User: The target is an aminoacyl-tRNA synthetase class I anticodon-binding domain-containing protein from an Actinomycetes bacterium: MARSILQPVPVALPPEAQPTLTRFVELEASGLEPRALVRELKAVGGDLKALRLALTGTDRGPELWTVIAALPREEALRRVGAAL

The starting binder is an antibody Fv: VH: QVQLKQSGPGLVQPSQSLSITCTVSGFSLTKVAIHWVRQSPGKGLEWLGVILVAEITLYNTPFTSRLSINKDNSKSQVFFKMNSLQSNDTAIYYCARTPGGKTLNLDYWGQGTLVTVSA VL: DILLTQSPVILSVSPGERVSFSCRASQSVRNYLHWYQQRTNGSPRLLIKYATTLADGIPSRFSGSGSGTDFTLSINSVESEDIADYYCQQLYINPYTFGAGTKLELK

Where do they meet?

Advisor: The site is mostly helical. Heavy CDR-H2 lies against target A36, R39, E40, A43 and V44, CDR-H3 meets R23 and E26, and the light chain covers T22, V25, E26, A29 and S30. Numbering is sequential along each chain. All structures and binding outcomes here are computed predictions, not measurements.

User: With the starting design as the reference, what does light Y96K do?

Advisor: It is predicted to be tolerated, leaving the reference unchanged. Lysine in CDR-L3 preserves tyrosine's hydrogen bond to target S30, although the backbone hydrogen bond between light Y92 and S30 disappears.

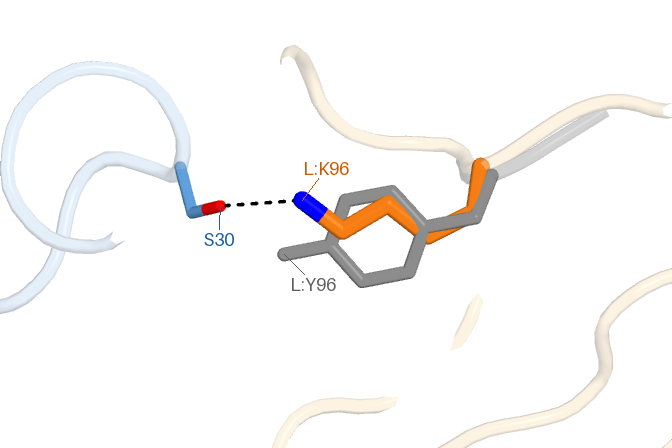
Light Y96K beside target S30, with the old side chain gray, the new one orange and the target blue. Only one of the repeated predictions is pictured each time, with dashes for its possible hydrogen bonds; a bond that most other predictions lack is treated as absent in the text.

User: And light Y96Q?

Advisor: This mutant ranks worse. Glutamine makes no steady target contact, and the light Y92 bond goes again. Since the lysine mutant tolerates that second loss, the likelier cost is position 96's own bond to target S30.

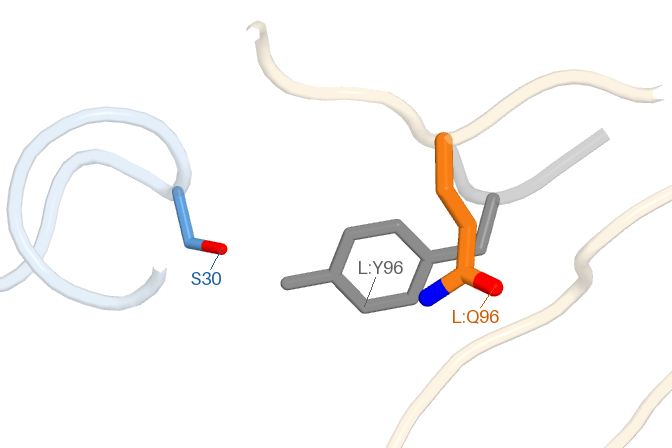
Light Y96Q with target S30.

User: How does heavy L52F fare?

Advisor: It is predicted to be very damaging. The CDR-H2 leucine rests against target E40, whereas the mutant cannot be placed reliably on the target. A rigid ring may be too bulky here.

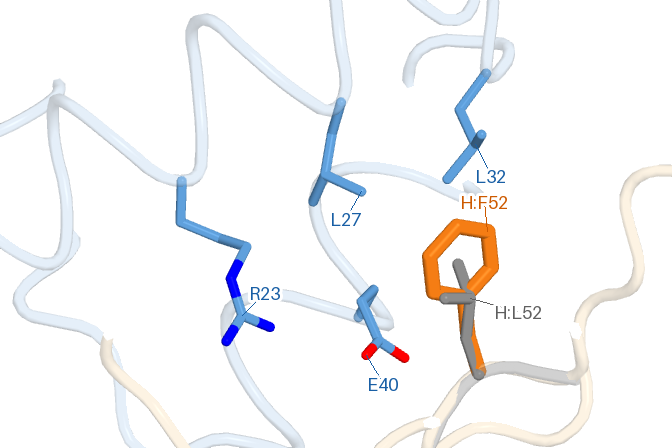
Heavy L52F with target R23, L27, L32 and E40.

User: What about heavy V53W?

Advisor: Predicted affinity is far lower. Valine makes a backbone hydrogen bond to target E40 and nestles against A43 and V44. Tryptophan yields no dependable binding arrangement, suggesting that the space suits a compact side chain.

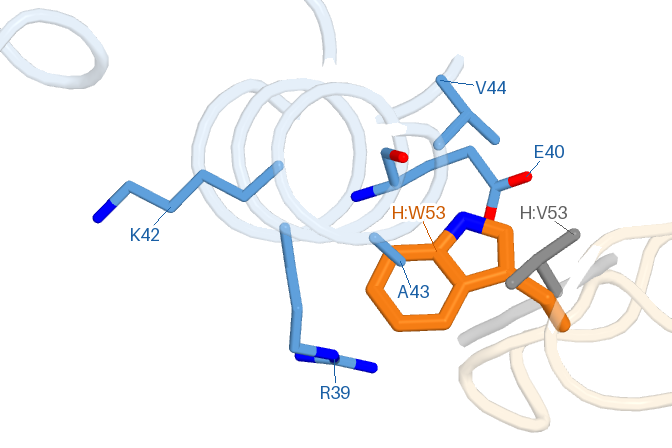
Heavy V53W laid onto the earlier pose, with target R39, E40, K42, A43 and V44.

User: What happens with heavy L104F?

Advisor: It ranks better and becomes the reference. Both side chains lie against target R23 and E26, and neighbouring heavy T103 gains a backbone hydrogen bond to R23. The flat ring may cover the aliphatic stems of these charged residues better and help position CDR-H3.

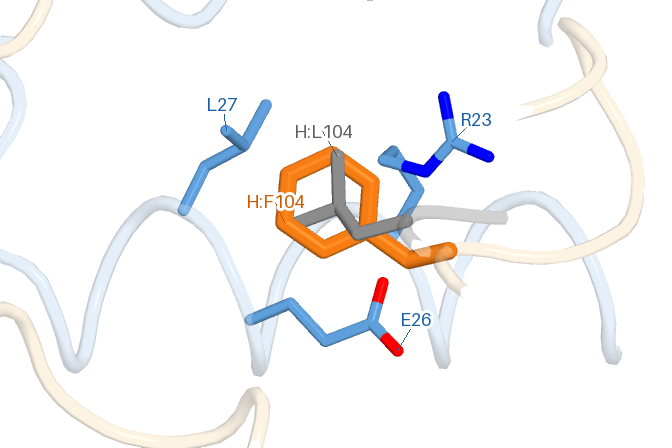
Heavy L104F with target R23, E26 and L27.

User: And heavy T103D, next door?

Advisor: Predicted affinity is about the same, so threonine stays. Aspartate keeps the backbone hydrogen bond to target R23, but its negative charge produces no salt bridge.

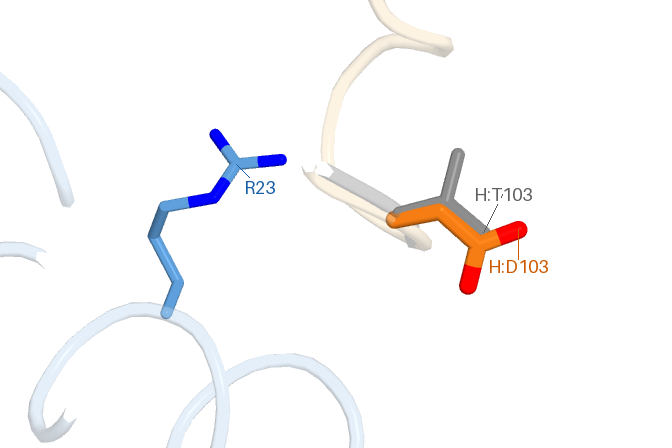
Heavy T103D with target R23.

User: What does heavy G101I do?

Advisor: It comes out far ahead in the prediction and joins heavy L104F in the reference. Glycine only grazes target P19, R23 and V44. Isoleucine settles against P19, T20 and V44 and makes a backbone hydrogen bond to R23. Its branched side chain probably fills unused space between CDR-H3 and the target helices, burying nonpolar surface.

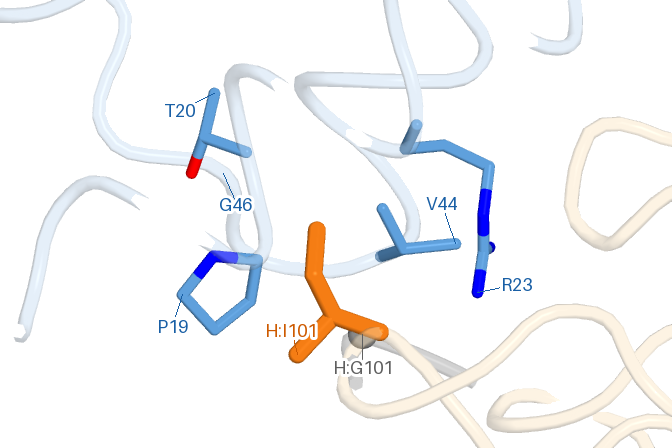
Heavy G101I with target P19, T20, R23, V44 and G46.

User: How does light Y32M compare with that reference?

Advisor: It ranks about level and is not kept. The CDR-L1 tyrosine spans target T22, V25 and E26. Methionine retains V25 and E26, so the T22 contact appears dispensable.

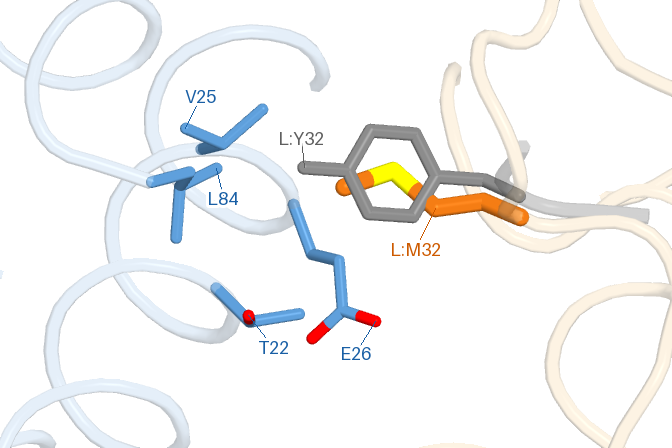
Light Y32M with target T22, V25, E26 and L84.

User: What about light Y92W?

Advisor: This replacement is expected to reduce affinity. Tryptophan keeps tyrosine's contacts with target V25 and A29 and the backbone hydrogen bond to S30, and also reaches L77. These contacts do not explain the decline.

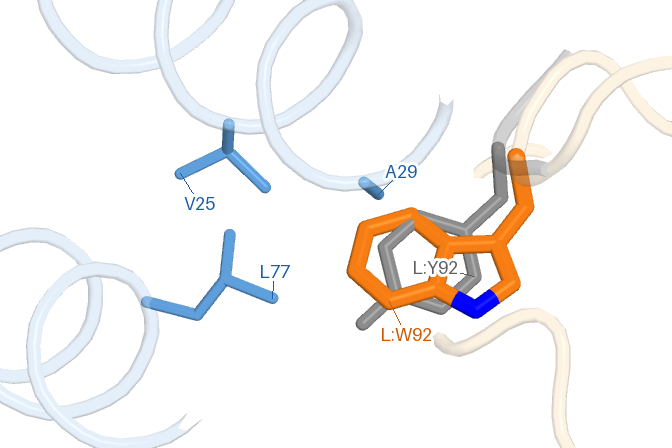
Light Y92W with target V25, A29 and L77.

User: And heavy T30V?

Advisor: It is predicted to be neutral, and the reference stands. The CDR-H1 threonine just brushes target A43, and valine has no lasting contact. Heavy K31 gains a hydrogen bond to the A43 backbone, without evident benefit.

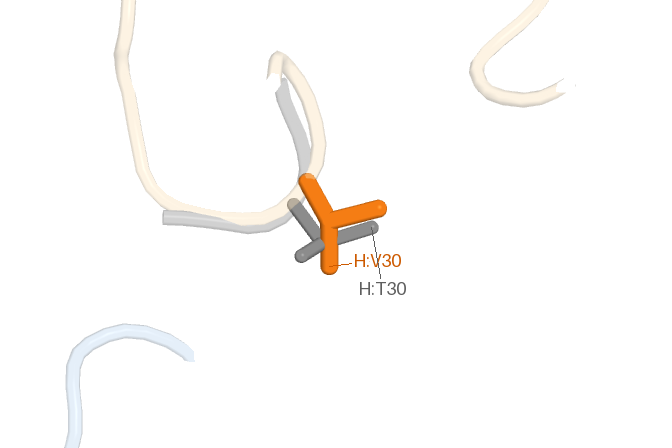
Heavy T30V, with no target residue near enough to draw.

User: How does light Y32R fare?

Advisor: It comes out behind in the prediction. Arginine still lies against target E26, adding a salt bridge to it and a hydrogen bond to the T22 backbone, but gives up tyrosine's packing against T22 and V25. Since the tolerated methionine retains V25, nonpolar cover there may matter more than the new polar bonds.

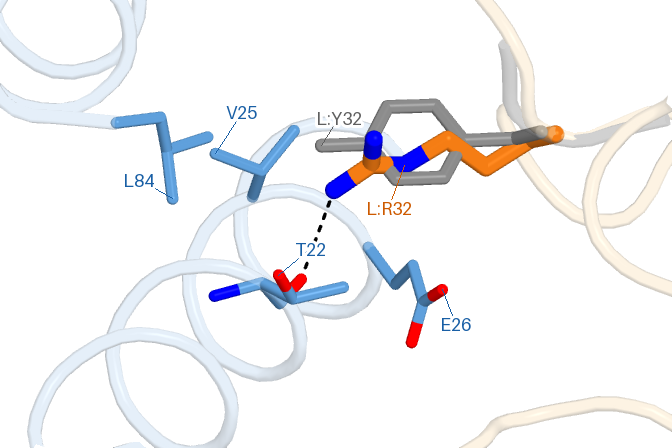
Light Y32R with target T22, V25, E26 and L84.

User: What does light I93M change?

Advisor: Predicted affinity hardly moves, so isoleucine stays. It sits against target A29, whereas methionine only skims A29 and S30, and light Y92 loses its backbone bond to S30. The position seems forgiving.

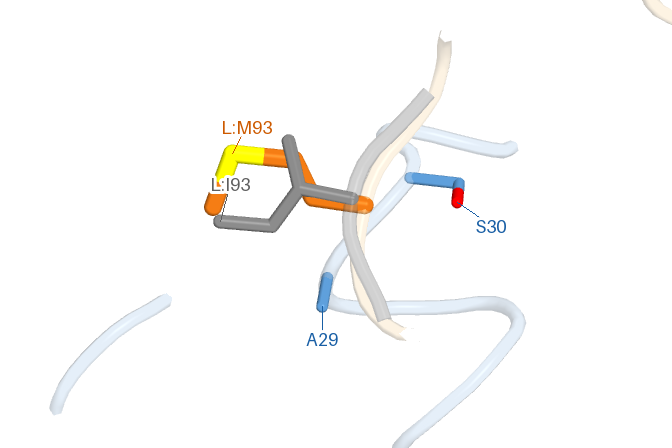
Light I93M with target A29 and S30.

User: And light Y32F?

Advisor: It is predicted to be tolerated, though it is not adopted. Phenylalanine covers target T22, V25 and E26 as tyrosine does, which suggests that the hydroxyl contributes little.

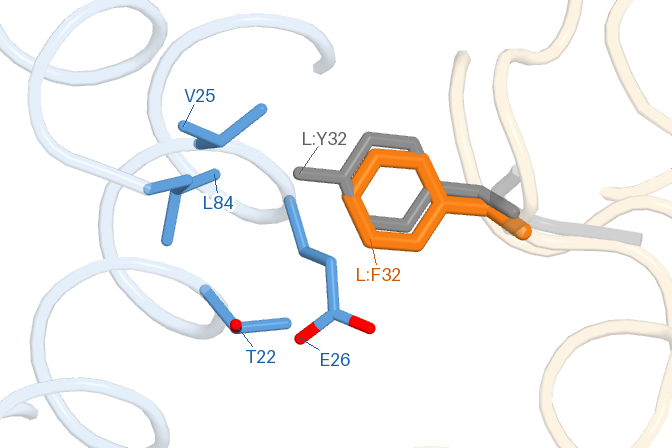
Light Y32F with target T22, V25, E26 and L84.

User: What happens with heavy I56F?

Advisor: The mutant ranks alongside the reference and does not displace it. Either side chain leans on target A36 and R39. Elsewhere, heavy L52 gains contact with target L27 and L32, and heavy I101 packs against R23, while heavy L58 loses L32. These shifts may offset one another.

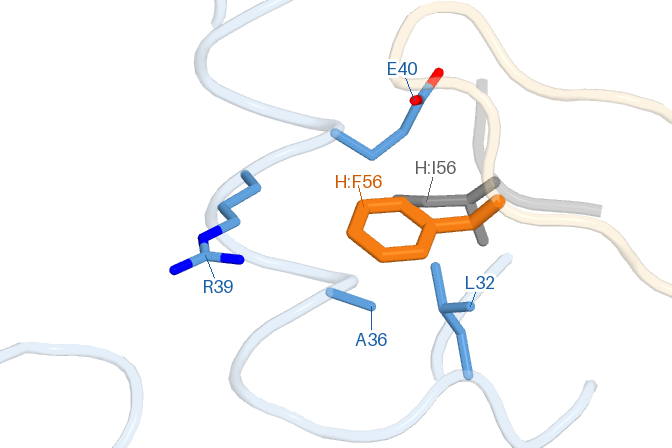
Heavy I56F with target L32, A36, R39 and E40.

User: What does heavy T103D do now that heavy I101 is present?

Advisor: It again comes out level in the prediction and is left out. The backbone bond to target R23 persists with either side chain, and heavy L58 loses its contact with target L32 at no apparent cost.

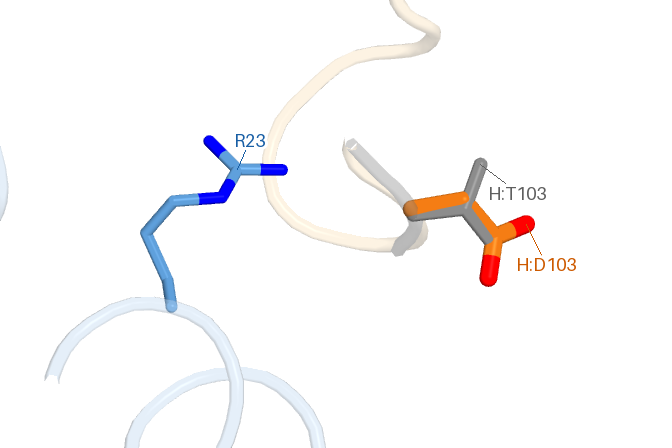
Heavy T103D with target R23.

User: How about light Y96R?

Advisor: Predicted affinity is lower. Arginine keeps tyrosine's hydrogen bond to target S30, though not its packing there, and forms a salt bridge with E26. Heavy I101 trades its backbone bond to target R23 for packing, and the hydrogen bonds from light Y50 to E26 and light Y92 to S30 vanish. Reaching S30 is apparently not enough when the surrounding network is disturbed.

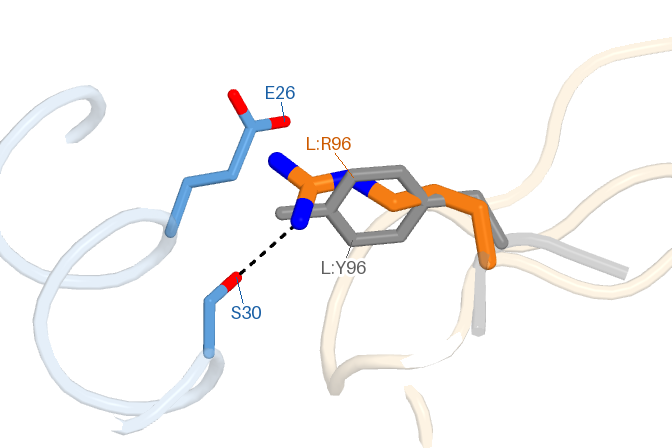
Light Y96R with target E26 and S30.

User: And light R30L?

Advisor: It ranks about the same, so arginine remains. That CDR-L1 residue has only glancing contact with target V25, L77 and G81, and leucine has none that persists, as befits a peripheral position.

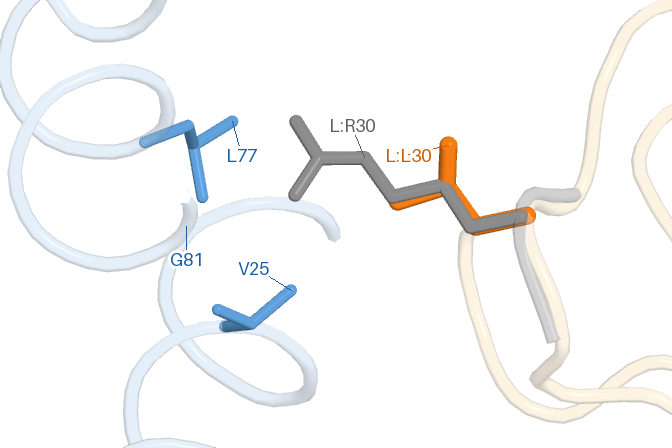
Light R30L with target V25, L77 and G81.

User: Which design is best overall?

Advisor: Heavy G101I/L104F, whose predicted affinity is far higher than that of the starting design, with a confidently modelled interface: VH: QVQLKQSGPGLVQPSQSLSITCTVSGFSLTKVAIHWVRQSPGKGLEWLGVILVAEITLYNTPFTSRLSINKDNSKSQVFFKMNSLQSNDTAIYYCARTPGIKTFNLDYWGQGTLVTVSA VL: DILLTQSPVILSVSPGERVSFSCRASQSVRNYLHWYQQRTNGSPRLLIKYATTLADGIPSRFSGSGSGTDFTLSINSVESEDIADYYCQQLYINPYTFGAGTKLELK

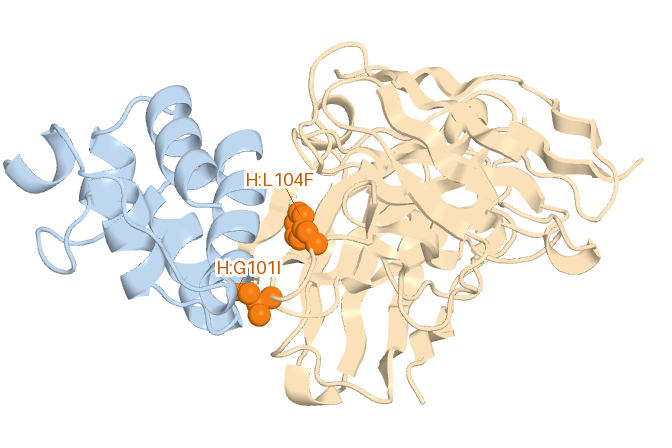
The whole final complex, with the target pale blue, the binder pale orange and the heavy G101I/L104F side chains as orange spheres.

User: What does this target want from a binder?

Advisor: The predictions favor hydrophobic side chains in CDR-H3: isoleucine at heavy 101 against target P19, T20 and V44, and phenylalanine at heavy 104 over R23 and E26. Backbone hydrogen bonds from heavy G100, I101 and T103 hold target R23. In CDR-H2, they favor aliphatic heavy L52 and V53, with V53 and A54 making backbone bonds to target E40, while heavy 56 accepts isoleucine or phenylalanine.

On the light chain, they favor tyrosine, phenylalanine or methionine at 32 to cover target V25 and E26, and tyrosine at 92. Light 96 suits tyrosine or lysine, which reach target S30 while light Y50 keeps its bond to E26.

They disfavor the larger rings of heavy L52F, heavy V53W and light Y92W, as well as arginine at light 32 or 96, where a salt bridge to target E26 comes with lost contacts and lower predicted affinity.